# Fitting a nanobody to UPF0102 protein A2365_01075

How can a binder cover an oily surface without stranding the polar groups beside it? This site on UPF0102 protein A2365_01075, from the Parcubacteria group, mixes aromatic and aliphatic side chains with charges and exposed backbone, all where a helix meets strands and loops.

Target sequence: MDGKKKKNNKKLGKIGEEMAEDFLKKKGYDVVDRNFRTKWGEIDLVCRKKDVIIFVEVKTRIGEKFGLPEDAFNKDKMFRLRRNADAYMAFNAKQFSSYKIEGVCIVMDERELDRARRIDHYEDLN

Starting nanobody: QVQLAESGGGLVQAGGSLRLSCAASGRTDDLRFMGWFRQAPGKERDFVAGINLRLRSPYYADSVKGRFTITRDNYKNTLYLQMDSLKPEDTAVYYCKGGKNVDPYDEEDSVWGQGTLVTVSS

This is the structural model for those sequences.
């Protein structure tokens, strides 16, 4: 039971990240990296827009009942994401003036887990 | 699984130029860093220049800033180091490095070339 649920969540997260990437590209983001690992965790998407690097956390949820943004971006997650962003910028800051942290929440259809009901984009989580 | 082969080293007079090449082969798709380190006799390997392969952004050690230029030919999967205004202090074995982290000092899942000797005479 737990093993099958974990496998389905990992597969769902992968589908959600692909949807987030497509969504961001349509909004003019240049998606330059994904699933980048550090000792503090994983950065889901690394994007660029002009001279700004944008680190995006992707969250995938099933149905509408628990789509609260605060649950997706808790204090511990944001701390680790900021540390990841700082480490990334240490070797890239000369060409880029700043960075942003954003979130994308993919709300999946309860009946069809590869279809999104909506996509929520949070453009200022710094 | 990734192999790196350097070339282009040699003897040059102070003020001269050399271009080093590093050909990458094998599974290179998940590399995020390629760069150059150098090791003078009796010293540790020091970072020279690197490039973030995803952002295509170069980074230089202060000692070579303005004199060295790192570039990459994505088509040939080859990294270049153009070294101008060479000084005797630049004498070292130059090593190409590739890694799965953007941090040039991360040793996990990184690969080194065999090295190429650069000698700058006064």

All structures and outcomes here are computed predictions, untested by experiment. Numbering runs sequentially along each chain, without an antibody scheme, and mutated positions always belong to the binder.

At the start, binder R32 in CDR1 and R54 in CDR2 form salt bridges with target D33. Binder L55 sits in a largely hydrophobic pocket, while CDR3 lies against target F36, Y88 and F91. Each variant is made from, and compared with, the best design so far, called the current lead.

## L to F at position 55

Is L to F at position 55 an upgrade? No, it is a predicted downgrade. In CDR2, L55 nestles among target V32, I53, Y88, N92 and F96, whereas the variant cannot be placed reliably. Both side chains are hydrophobic, so the ring's size and shape are the likely problem.

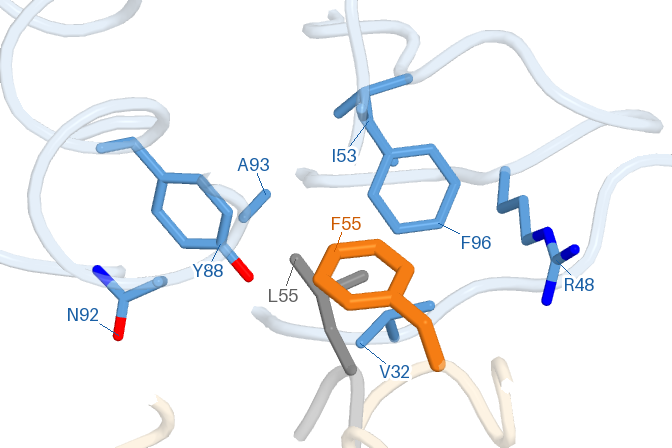
L to F at position 55 near target V32, I53, Y88 and F96, with the old side chain gray, the new one orange and target residues blue. Dashes in these pictures mark polar contacts in a single prediction; the description keeps to bonds found in a majority of the models.

## R to K at 32, V to G at 102, P to I at 104

Are R to K at position 32, V to G at 102 and P to I at 104 favourable for binding? They are predicted to be unfavourable. Binder R32 pairs with target D33 and hydrogen-bonds to the target's R34 backbone, while V102 and P104 in CDR3 cover the target's aromatic rings. No dependable complex emerges, and the blame cannot be divided.

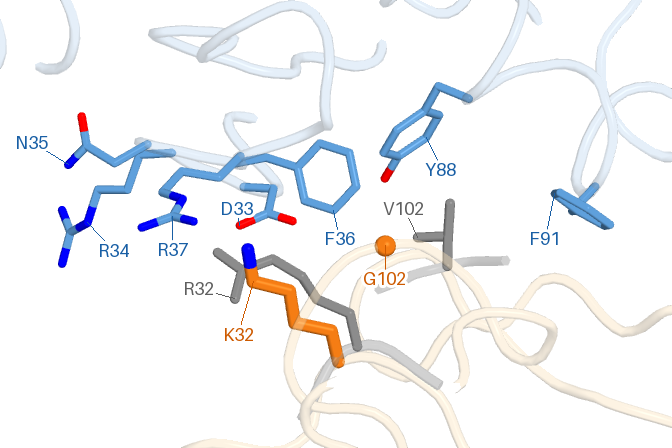
R to K at 32 and V to G at 102, overlaid on the earlier pose, near target D33, F36 and Y88.

## N to E at 52, Y to V at 59, P to Y at 104

Do N to E at position 52, Y to V at 59 and P to Y at 104 tighten binding? No, predicted binding is weaker. Binder N52 hydrogen-bonds to target Y88, and binder Y59 and P104 touch target F91. The variant's placement is uncertain; either the new charge or the reshaped packing could be responsible.

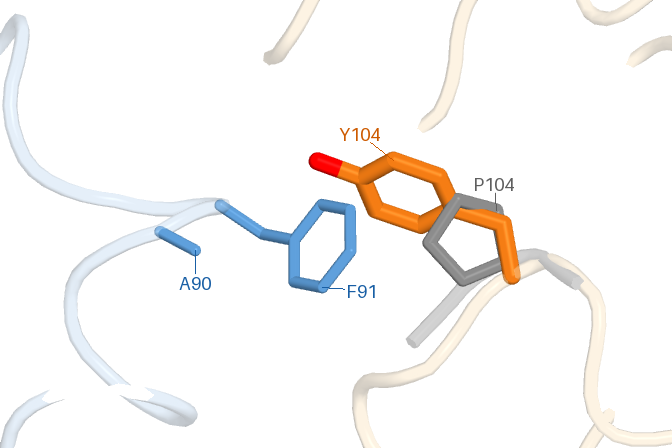
P to Y at 104, overlaid on the earlier pose, beside target A90 and F91.

## Y to L at 59, D to N at 103 and 109

How would Y to L at position 59, with D to N at 103 and 109, change the interaction? They are predicted to strengthen it, and this variant becomes the current lead. Binder L59 retains contact with target F91 and reaches target K94. In CDR3, N103 also keeps target F91, adding contact with target F36 and a hydrogen bond to the target's R37 backbone. Binder N109 makes no lasting contact.

The pose shifts, so target D33 gains a hydrogen bond from binder N52 and loses its salt bridge with binder R32. A neutral amide at 103 may suit the aromatic surroundings better than a carboxylate, but that mutation is not tested alone.

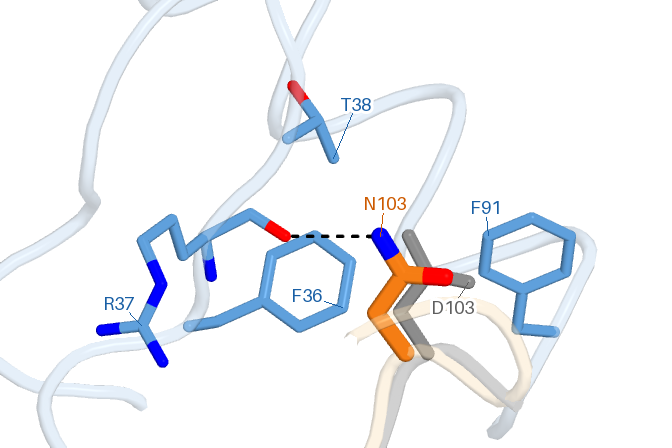
D to N at 103, with the old binder overlaid on the new pose, near target F36, R37 and F91.

## L to Y at 59, N to G at 103, Y to F at 105

Are L to Y at position 59, N to G at 103 and Y to F at 105 beneficial, detrimental or neutral? Strongly detrimental, the prediction says. All three existing residues touch target F91, and the variant finds no convincing fit. Glycine removes the side chain lying against target F36 and may loosen CDR3, though the other mutations could contribute.

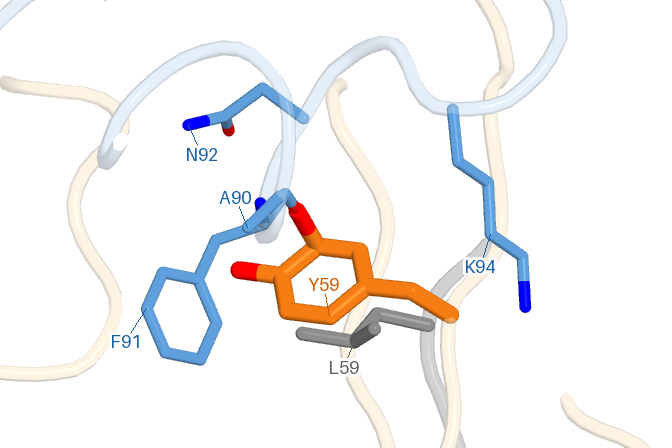
L to Y at 59 beside target F91 and K94.

## R to I at 54, S to Y at 57, Y to L at 105

Would R to I at position 54, S to Y at 57 and Y to L at 105 be a step backward? Yes, predicted binding worsens sharply. Binder R54 now pairs with target D30 and bonds to the target's V31 backbone, binder S57 bonds to the target's N92 backbone, and binder Y105 touches target F91. The variant's pose is unresolved, plausibly because hydrophobic bulk replaces polar links.

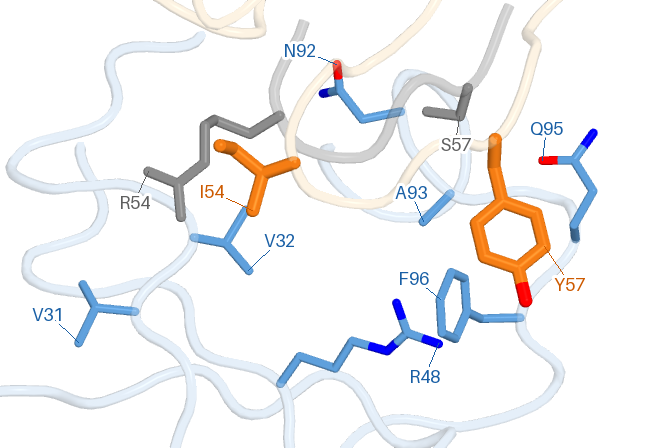
R to I at 54 and S to Y at 57 near target V31, V32 and N92.

## V to A at position 102

Is V to A at position 102 an upgrade? Yes, a large predicted upgrade, and it becomes the current lead. Valine presses against target D33, F36, Y88 and N92. Alanine keeps the aromatic contacts and the hydrogen bond between its backbone and target N92, while binder R32 regains its salt bridge with target D33. Trimming the side chain probably relieves crowding.

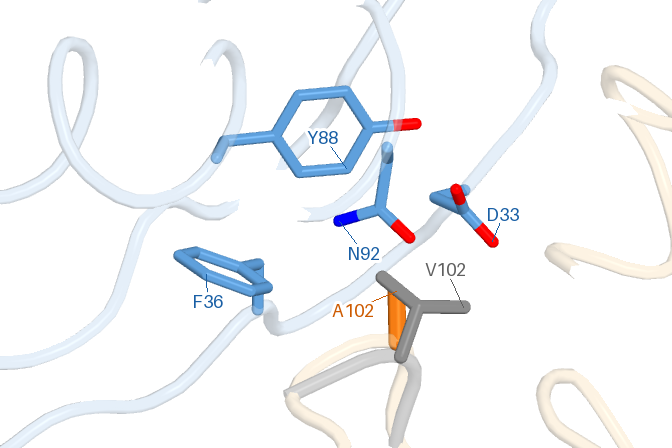
V to A at 102 among target D33, F36, Y88 and N92.

## N to M at position 52

Is N to M at position 52 favourable for binding? It is predicted to be highly unfavourable. In CDR2, N52 hydrogen-bonds to target D33 and N92. Methionine cannot reproduce that amide network, which may explain why the variant has no well-defined pose.

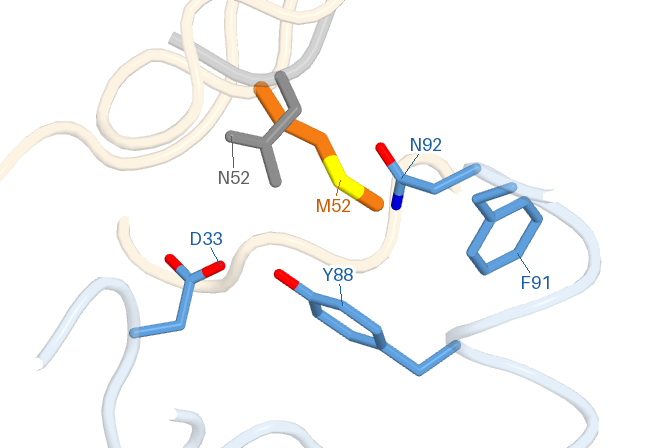
N to M at 52 near target D33, Y88 and N92.

## A to L at position 102

Does A to L at position 102 give tighter binding? No, modelled binding is far weaker. Alanine fits against target F36 and Y88, but leucine yields no reliable complex. Together with the valine result, this suggests room for only a small side chain.

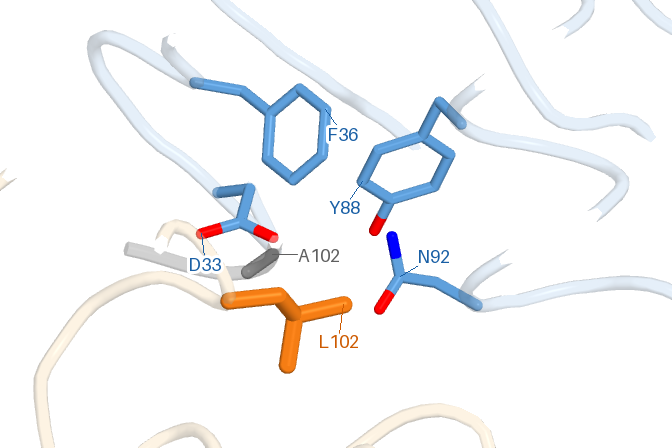
A to L at 102 among target D33, F36, Y88 and N92.

## L to F at 31, G to A at 99, K to E at 100, S to V at 110

How would L to F at position 31, G to A at 99, K to E at 100 and S to V at 110 change the interaction? They are expected to strengthen it, and all four join the current lead. None touches the target steadily, before or after. Elsewhere, binder N101 and E108 settle against target R37 and binder R32 against target D33, while binder L59 leaves target K94. The effect seems indirect, perhaps through the shapes of CDR1 and CDR3, and no single mutation can take credit.

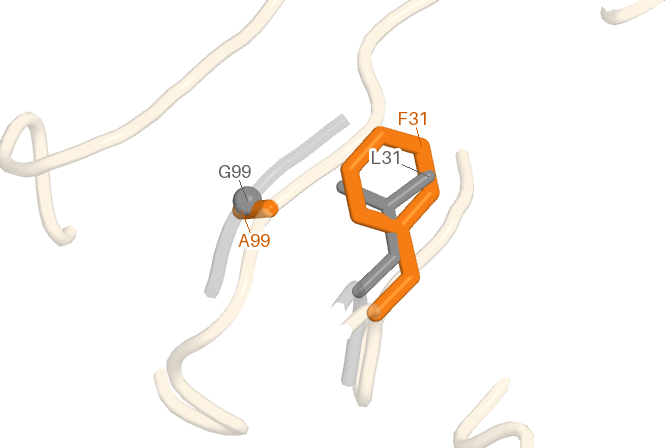
L to F at 31 and G to A at 99, with no target residue near enough to draw.

## N to P at position 101

Is N to P at position 101 beneficial, detrimental or neutral? It is computed to be severely detrimental. In CDR3, N101 hydrogen-bonds to the backbone of target N35 and R37 and leans on the latter residue. Proline loses these contacts, probably because it has no hydrogen-bond donor and constrains the loop.

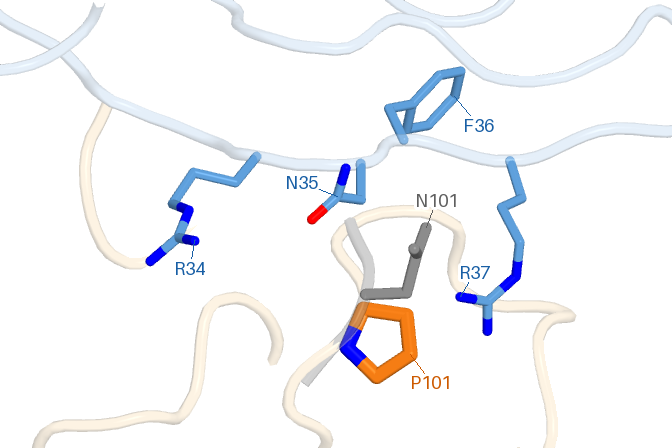
N to P at 101 beside target N35, F36 and R37.

## L to Y at position 55

Would L to Y at position 55 be a step backward? Yes, predicted binding worsens greatly. Leucine fills its pocket, which now includes target R48, whereas the tyrosine variant has no trustworthy placement. As with phenylalanine, a ring appears too bulky.

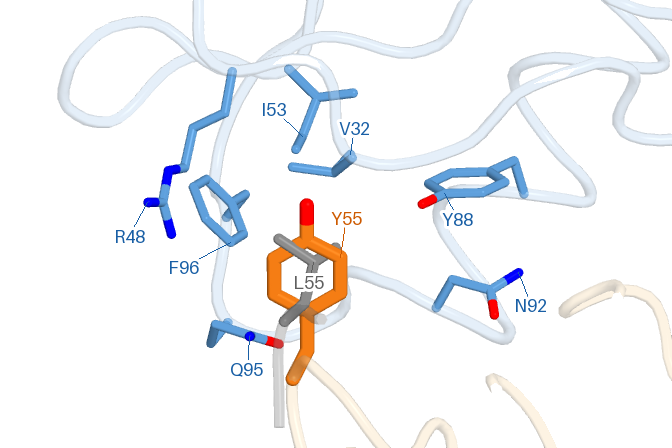
L to Y at 55 among target V32, R48, I53, Y88 and F96.

## R to G at position 54

Is R to G at position 54 an upgrade? No, it is a predicted downgrade. Arginine bonds to the target's V31 backbone and rests on target V32, which glycine only grazes. Binder R32 also loses packing against target D33. A new hydrogen bond from binder N52 to target Y88 apparently fails to compensate.

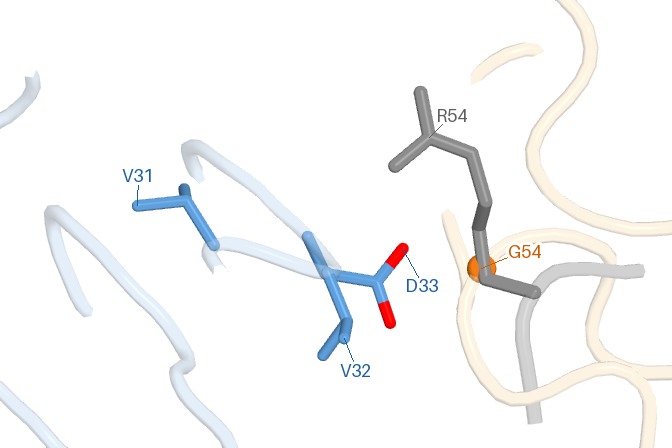
R to G at 54 beside target V31, V32 and D33.

## N to I at 52, N to V at 101, P to V at 104

Are N to I at position 52, N to V at 101 and P to V at 104 favourable? They are very unfavourable for predicted binding, leaving the pose uncertain. The asparagines hydrogen-bond to target D33, N92 and the target's backbone, and the proline touches target F91. Losing the amides is a likely cause, consistent with the single mutations at 52 and 101.

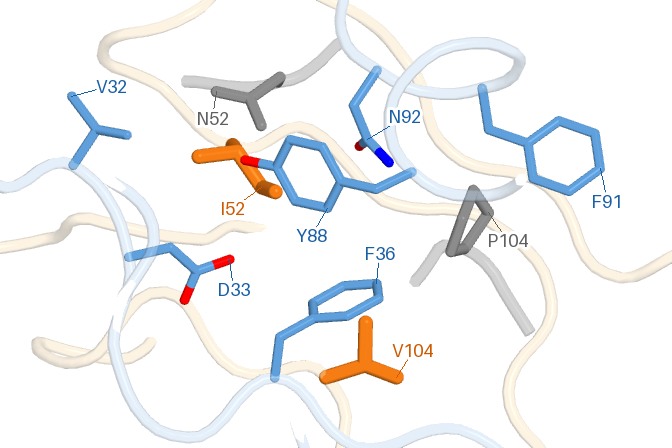
N to I at 52 and P to V at 104 near target D33, F91 and N92.

## R to K at 54, L to Y at 59, D to K at 106

Do R to K at position 54, L to Y at 59 and D to K at 106 tighten binding? No, predicted binding is much weaker, with no clear pose. Binder R54 and L59 rest on target V32 and F91 respectively, and binder D106 forms a salt bridge with target R37. Reversing that charge could introduce repulsion, although its effect cannot be separated from the others.

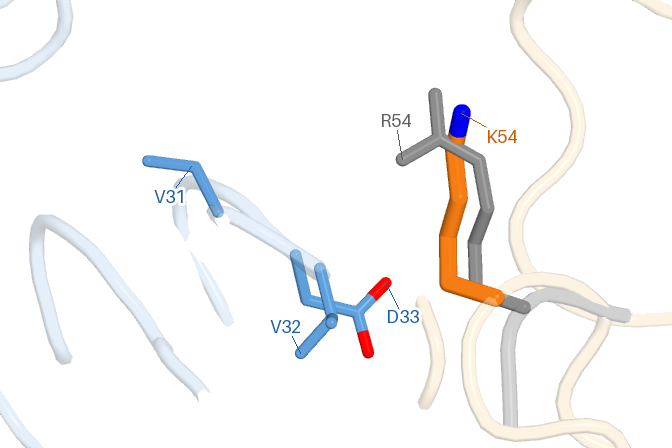
R to K at 54 beside target V31, V32 and D33.

## N to D at position 109

How would N to D at position 109 change the interaction? The prediction shows little change, so the current lead keeps asparagine. That residue makes no steady contact, and aspartate merely brushes target R37. Binder L55 loses contact with target N92 at no evident cost.

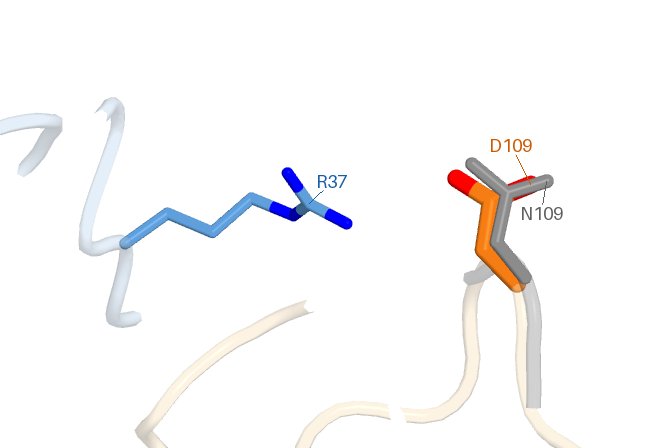
N to D at 109 near target R37.

## E to K at position 108

Is E to K at position 108 beneficial, detrimental or neutral? It is predicted to be neutral, and the current lead keeps glutamate. Lysine still lies against target R37 but replaces a salt bridge with neighbouring positive charges. The contacts do not explain why this is tolerated.

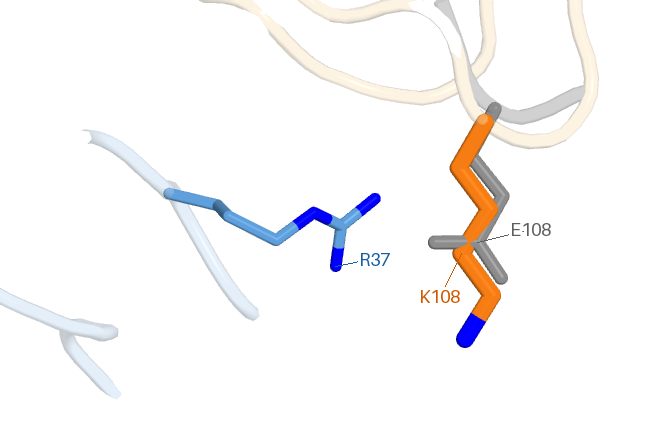
E to K at 108 beside target R37.

## The resulting design

The best design is the variant with F31, A99, E100 and V110, which also inherits L59, A102, N103 and N109. It is predicted to be far better than the start, with a confidently modelled interface.

Final nanobody: QVQLAESGGGLVQAGGSLRLSCAASGRTDDFRFMGWFRQAPGKERDFVAGINLRLRSPLYADSVKGRFTITRDNYKNTLYLQMDSLKPEDTAVYYCKGAENANPYDEENVVWGQGTLVTVSS

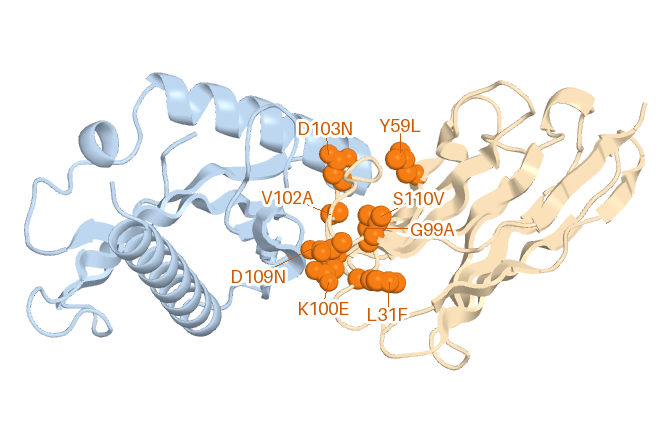
The whole final complex, with the target pale blue, the binder pale orange and side chains that differ from the start as orange spheres.

## What this target wants

In CDR2, the predictions favour leucine at 55 for the hydrophobic pocket, asparagine at 52 to link target D33 and N92, and arginine at 54 along target V31 and V32. In CDR3, they favour a small alanine at 102 against target F36, and asparagine at 101 to bond with the target's backbone.

Other preferences rest on combined mutations and are less certain. Binder R32 pairs with target D33, binder S57 bonds to the target's N92 backbone, and binder D106 pairs with target R37. Binder L59, N103, P104 and Y105 gather around target F91. Charge at 108 and 109 appears to matter little.

The predictions argue against aromatic rings at 55, bulk at 102, glycine at 54, and nonpolar replacements for the amides at 52 and 101.